User: I have a 64-residue minibinder against a four helix bundle protein from a Gemmatimonadota bacterium. How does it sit?

Target: MPSYERFAAWKRSYELVLALYDATDEFPKNELYGLTSQTRRAGFSVVANIAEGSAKRGGREFARYLDIALGSLTEIEVALRLARDRGYVTNERWAELERLRNHAGVLTWRLYRAIRDGRRDQ

Starting binder: MPFDFSNLRNMDDKQASALLQDLKEDYKSGELSREEIIDILEVVAEKSPAGREEALEIIREVRR

Structure prediction before any mutation:
Amino acid sequence: MPSYERFAAWKRSYELVLALYDATDEFPKNELYGLTSQTRRAGFSVVANIAEGSAKRGGREFARYLDIALGSLTEIEVALRLARDRGYVTNERWAELERLRNHAGVLTWRLYRAIRDGRRDQ
Amino acid sequence: MPFDFSNLRNMDDKQASALLQDLKEDYKSGELSREEIIDILEVVAEKSPAGREEALEIIREVRR
């Protein structure tokens, strides 16, 4: 079993990414190489960096990858705000996506803090 | 810190309740330890006016 699958942060981020792909399928076609592409890339970056960081042999390296994942989660917030304000998603759909992002975000942040500070579950 | 907690501050009551319910489910399923959910809930209580009271209530429940 891949080690990254044990992290709640990874699991919730993966659910977010799947939802982002579904939501961006409904964006206007003229966004295909704009907001659609940018949102999908940021979503993939979250899960890819958690996974890659978890394979590293040091907390310093893992924390560095988690920091990148947190930055991508912030990029997704901006993308979803823009999608809502442009009318690409309904307010209800935006709230669903933000629920997933907030869930993944607090878990990823807690993992980052634990690894960066040398704190682990005991 | 690159993660932007401003969305926690700006959550309305429905958003805060949804996040807290999701975290409770992670705890009940065993995906979050007692220490982990308490750490996260303390941040929610600090950063989210809408989530503060419910987060503190869950902390009390987890500590029983």

Reply: Every structure and binding outcome here comes from computation, not measurement. The binder's F3, F5, L19, L32, I40 and V43 cover a largely hydrophobic target surface that includes V106, L107 and W109. Around it, the binder's D22, D26, E31 and D39 pair with the target's R99, R12, K11 and R110. Edited residues are always the binder's and their partners the target's, and each step is compared with the parent, the best design so far.

User: Would ordering P2→W, A18→F, E31→Y and E36→F give me a better binder? P2 grazes target D67, L70 and T74, A18 meets R99, E31 pairs with K11 and R12, and E36 rests against R110.

Reply: No, a far worse one is predicted, with no reliable placement on the target. Adding four aromatic rings while removing two acids probably suits this positively charged rim poorly.

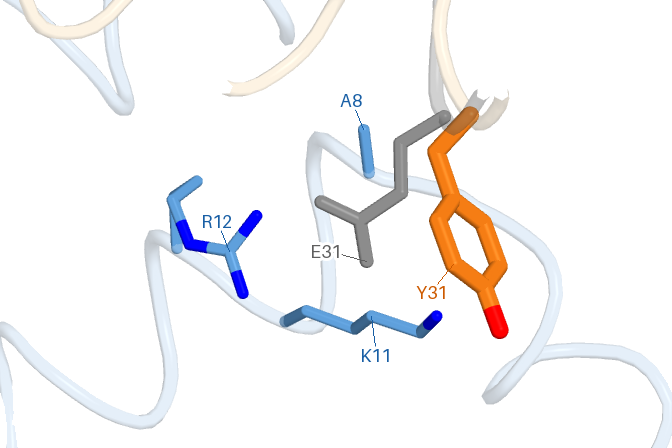
E31→Y near target A8, K11 and R12, overlaid on the parent's pose, with the old side chain gray, the new one orange and target residues blue. These views use one predicted model apiece and draw its polar contacts as dashes; only those that persist from model to model count as bonds in the text.

User: Are E31→D, D39→E and V43→I worth keeping? E31 pairs with target K11 and R12, D39 with R110, and V43 touches W109.

Reply: Not especially; predicted binding barely changes, so the parent stays. Both acids keep their salt bridges, and I43 also reaches R110. Preserving the chemistry seems to preserve the fit.

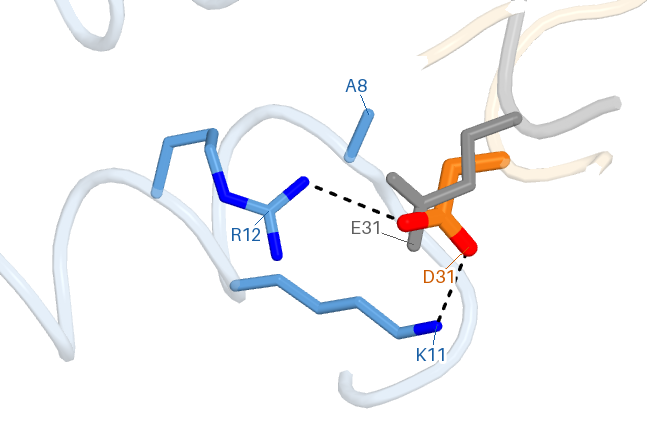
E31→D beside target A8, K11 and R12.

User: Would swapping in L19→I, D22→F, E31→R and I40→T improve our hit? L19 touches target N102, H103 and V106, D22 pairs with R99, E31 with K11 and R12, and I40 touches V106 and R110.

Reply: No, it is a large predicted setback. I19 loses V106, F22 loses the salt bridge, and T40 keeps only V106. R31 puts a positive charge near R12, so repulsion may compound those losses.

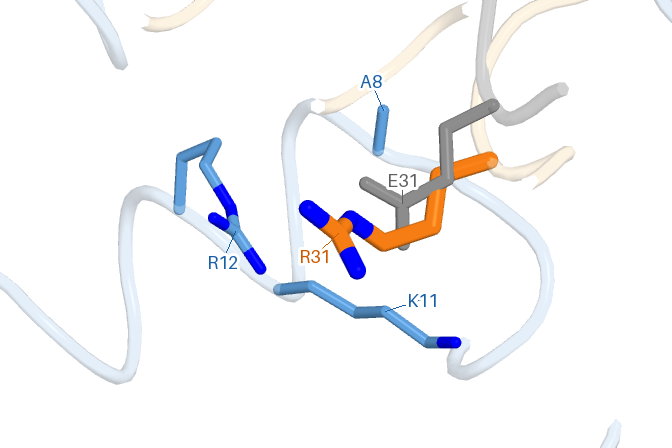
E31→R beside target A8, K11 and R12.

User: Is the binder worse after E31→K, L32→S and I40→M? E31 has those same salt bridges, L32 lies against target L107, and I40 against V106 and R110.

Reply: Yes, it is predicted to bind far worse, and no dependable pose emerges. Lysine may repel the basic patch, while serine offers L107 little hydrophobic cover.

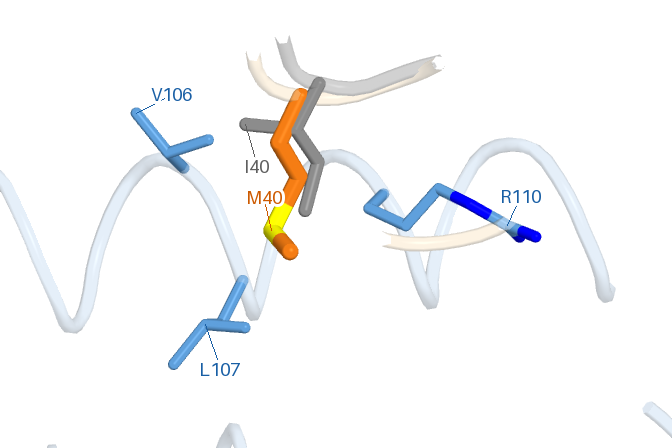
I40→M near target V106, L107 and R110.

User: If we make F5→A, I40→A and K47→N, do we lose affinity? F5 touches target W109, I40 touches V106 and R110, and K47 has no stable partner.

Reply: No, we gain predicted affinity, and this becomes the parent. The binder repositions, with A5's backbone hydrogen bonding to T74, A40 only brushing the target and N47 grazing W109. Binder M11, L23 and V43 gain contacts with N102, L107 and V106 respectively. Smaller side chains may let it settle better, though no single edit can take the credit.

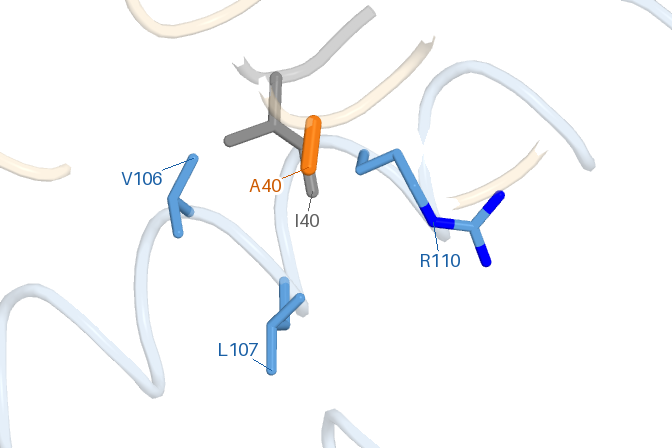
I40→A beside target V106, L107 and R110.

User: Would N7→Q, L8→F, D22→S and L23→P hold the target more firmly? N7 hydrogen bonds to target E77, L8 grazes N102 and V106, D22 pairs with R99, and L23 touches V106 and L107.

Reply: No, far less firmly by prediction, and the complex is too uncertain to read. Proline probably disrupts the first helix, and serine cannot replace D22's charge.

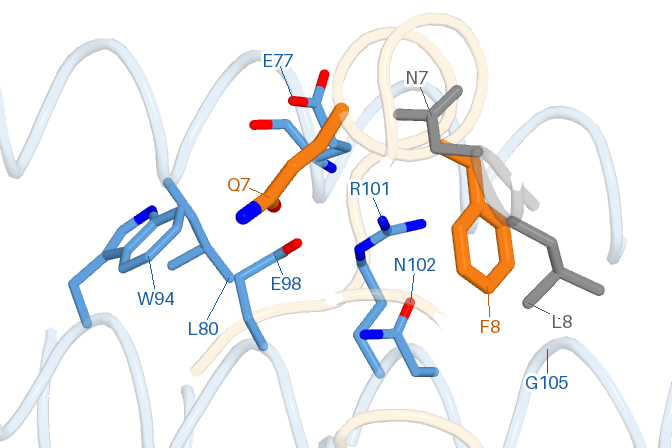
L8→F and N7→Q overlaid on the parent's pose, near target E77, W94, E98, R101 and N102.

User: Would A5→H, D22→Q and V43→W give me a better binder? A5's backbone bonds to target T74, D22 pairs with R99, and V43 touches V106, W109 and R110.

Reply: No, a much worse one is expected. H5 finds no lasting partner, Q22 touches R99 without a salt bridge, and W43 keeps only W109. Binder E46 also loses its pairing with R113, so tryptophan may be too bulky here.

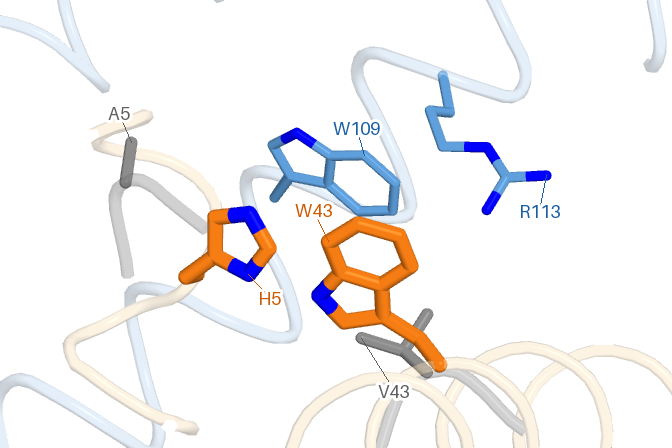
A5→H and V43→W with target W109 and R113, the parent overlaid on the new pose.

User: Are A5→Q, L19→Q and A40→E worth adopting? A5 bonds to target T74, L19 touches N102, H103 and V106, and A40 brushes V106, L107 and R110.

Reply: No, predicted binding declines sharply. The binder moves, Q5 meets N102, Q19 hydrogen bonds to N102, and E40 pairs with R110. But Q19 leaves V106, and binder L23 leaves L107. New polar bonds apparently cannot repay the lost hydrophobic contact.

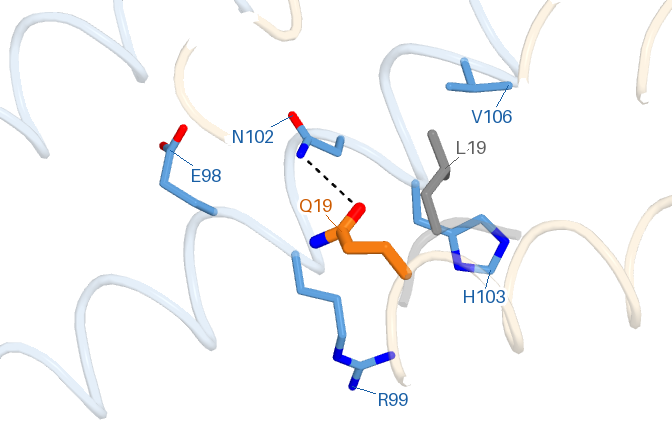
L19→Q among target R99, N102, H103 and V106.

User: Would F3→M, A5→F and D39→E be an improvement? F3 touches target W109, A5 bonds to T74, and D39 pairs with R110.

Reply: No, it is a lateral change in the predictions, and the parent stays. M3 touches L70 and W109, F5 returns to W109, and E39 adds a salt bridge to R119. Binder L23 loses V106, so gains and losses may cancel.

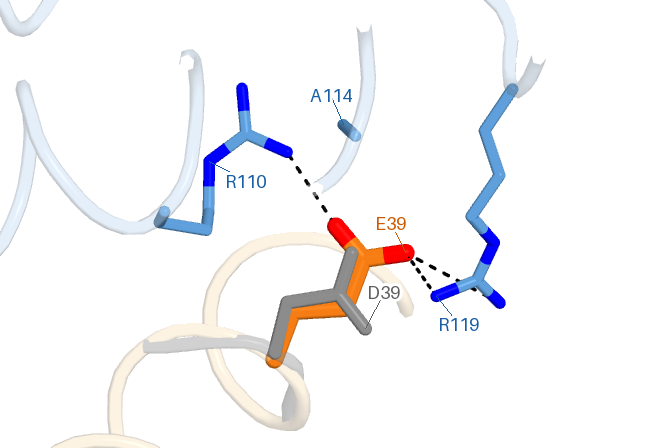
D39→E near target R110, A114 and R119.

User: Is binding worse after L19→F, E46→K and N47→F? L19 touches target N102, H103 and V106, E46 pairs with R113, and N47 grazes W109.

Reply: Yes, far worse in the model. F19 keeps the same partners, but K46 and F47 have none, and the binder slides, bringing its D4 near the like-charged target E77. Reversing the charge that faces R113 probably contributes.

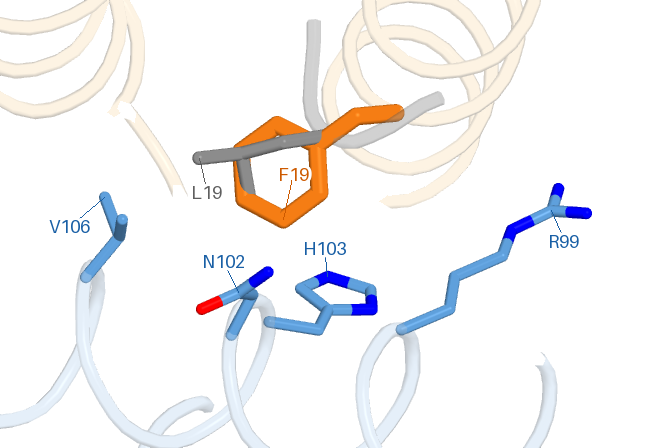
L19→F among target R99, N102, H103 and V106.

User: Do we lose affinity with A5→F, M11→I, E31→Q and L32→Y? A5 bonds to target T74, M11 touches N102, E31 pairs with K11, and L32 touches L107.

Reply: Yes, predicted affinity falls steeply. F5 has no steady partner, I11 and Q31 only skim their old ones, and Y32 trades L107 for target A8. Since F5 was tolerated in the ninth step, the other edits are likelier causes.

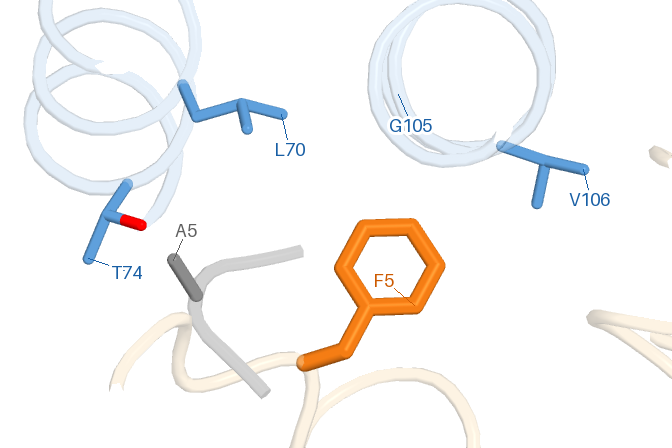
A5→F near target L70, T74, G105 and V106.

User: Would A5→L, S6→A, D22→H and D26→N grip more firmly? A5 and S6 make backbone bonds to target T74 and R101, D22 pairs with R99, and D26 pairs with R12 and bonds to H103.

Reply: No, the predicted grip is far weaker, with no trustworthy arrangement. Removing both acids plausibly unmoors the first helix from the arginines.

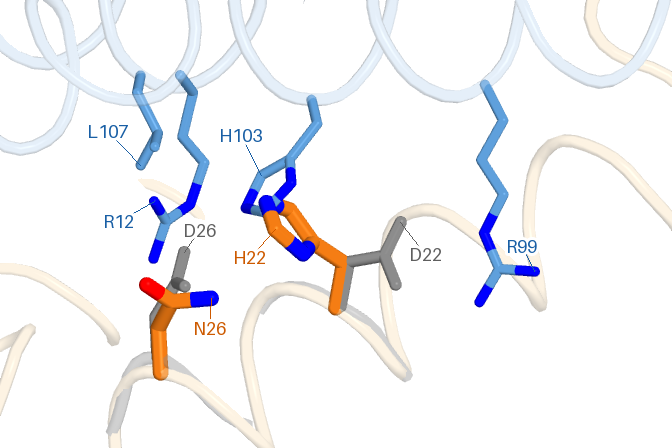
D22→H and D26→N overlaid on the parent's pose, near target R12, R99, H103 and L107.

User: Would ordering E31→K, L32→Y and V44→S get me a better binder? E31 pairs with target K11, L32 touches L107, and V44 grazes V106.

Reply: No, a far poorer one is predicted. The binder shifts, K31 and S44 lack stable contacts, and Y32 lies against target A8, K11 and R12. The ring may not fit where leucine meets L107.

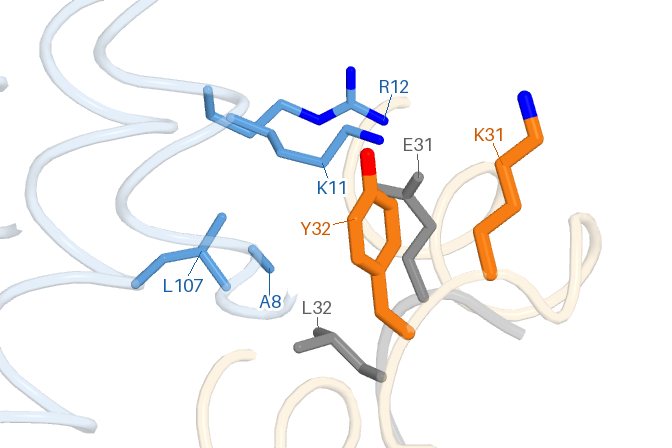
L32→Y and E31→K near target A8, K11, R12 and L107.

User: Are L8→G, L19→I, D22→G and L32→F worth keeping? L8 grazes target N102 and V106, L19 touches those and H103, D22 pairs with R99, and L32 touches L107.

Reply: No, modelled binding drops heavily. In an altered pose, G8 loses contact, I19 keeps only N102, G22 just skims H103, and F32 moves to target F7, A8 and K11. Glycine may also loosen the first helix.

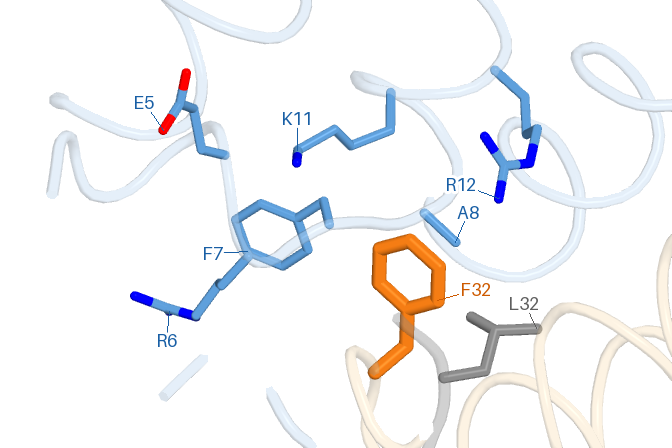
L32→F near target F7, A8, K11 and R12, the parent overlaid on the new pose.

User: Would F3→M, A18→Q and E31→A improve our hit? F3 touches target W109, A18 meets R99, and E31 pairs with K11.

Reply: No, the prediction is about level, so the parent stays. M3 moves to L70 and T74, Q18 keeps R99, and A31 only brushes target A8 and R12. This suggests E31's salt bridge is dispensable.

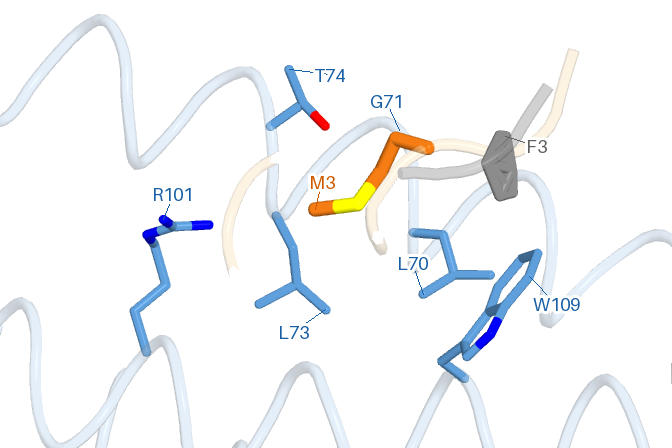
F3→M near target L70, T74, R101 and W109.

User: Is the binder worse after F3→V, S6→L, V43→I and E57→R? F3 touches target W109, S6 meets G105 and bonds to R101, V43 touches V106, W109 and R110, and E57 has no partner.

Reply: No, it is predicted to bind better and becomes the parent. V3 only grazes W109, but L6 lies against L73, G105 and W109 while keeping the backbone bond. I43 touches W109, R110 and R113, R57 stays unengaged, and binder L8 and N47 close onto W109. Fuller hydrophobic cover there may explain the gain, though no edit is isolated.

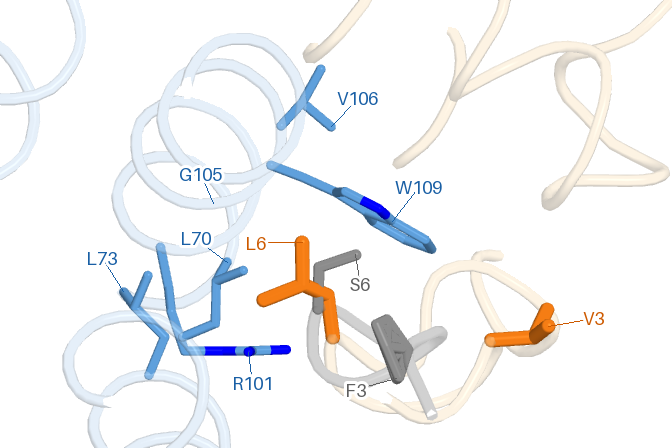
S6→L and F3→V near target L73, R101, G105 and W109.

User: Do we lose affinity with E31→M, E36→Q and I43→Q? E31 pairs with target K11, E36 with R110, and I43 touches W109, R110 and R113.

Reply: Yes, computed affinity falls a long way, and the binder docks differently. M31 meets target R6 and F7, Q36 bonds to A114's backbone, and Q43 bonds to R110 but leaves W109. Losing both the R110 pairing and hydrophobic cover is a plausible cause.

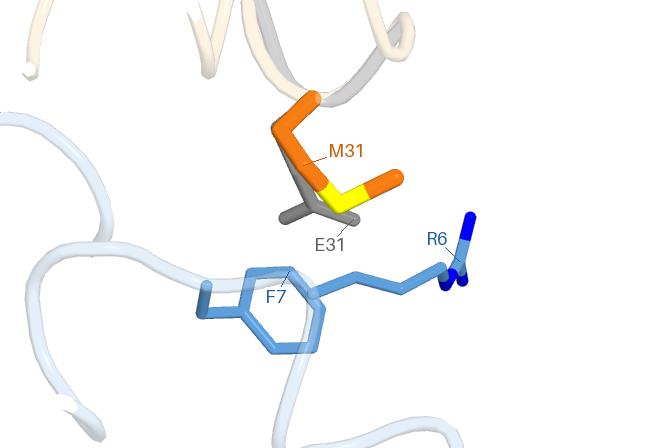
E31→M near target R6 and F7, the parent overlaid on the new pose.

User: Would A18→P, L19→A and L32→R hold on more firmly? A18 meets target R99, L19 touches N102, H103 and V106, and L32 touches L107.

Reply: No, far less firmly by prediction, with no convincing pose. Proline likely strains the helix, alanine removes hydrophobic bulk, and arginine brings positive charge to an already basic area.

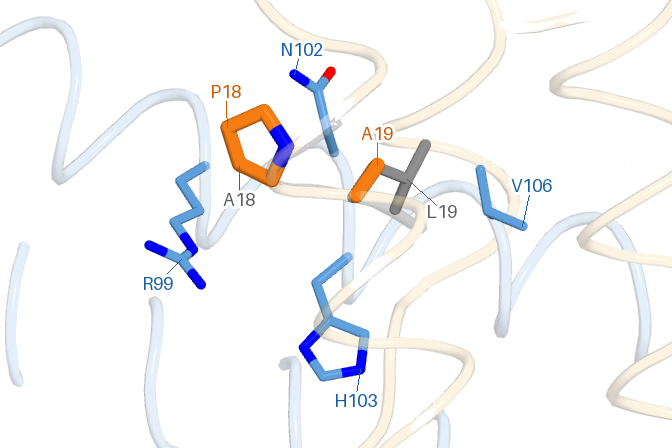
L19→A and A18→P overlaid on the parent's pose, near target R99, N102, H103 and V106.

User: Which design comes out best, and what does this target want?

Reply: The sixteenth step's design has the best predicted binding, with a confidently modelled interface. It carries F5→A, I40→A and K47→N, followed by F3→V, S6→L, V43→I and E57→R.

Final binder: MPVDALNLRNMDDKQASALLQDLKEDYKSGELSREEIIDALEIVAENSPAGREEALRIIREVRR

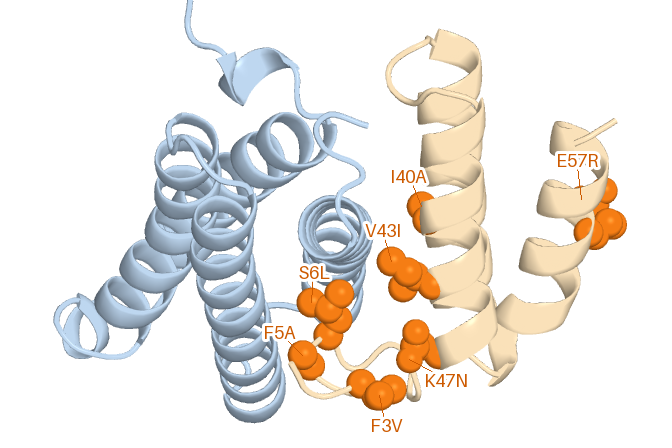
The final complex, with the target pale blue, the binder pale orange and side chains that differ from the start as orange spheres.

The predictions favor aliphatic side chains over the target's hydrophobic center: binder L6, L8 and I43 around W109, L19 and V44 against V106, and L23 and L32 against L107. They also favor acids around the basic rim: binder D22 for R99, D26 for R12, E36 and D39 for R110, and E46 for R113. Alanine suits position 40, while positions 3 and 31 allow some variety.

They disfavor replacing L19, D22 or L32, a positive charge at 31 or 46, tryptophan or glutamine at 43, and proline in the first helix. Each of these came with other edits, so they are patterns rather than isolated effects.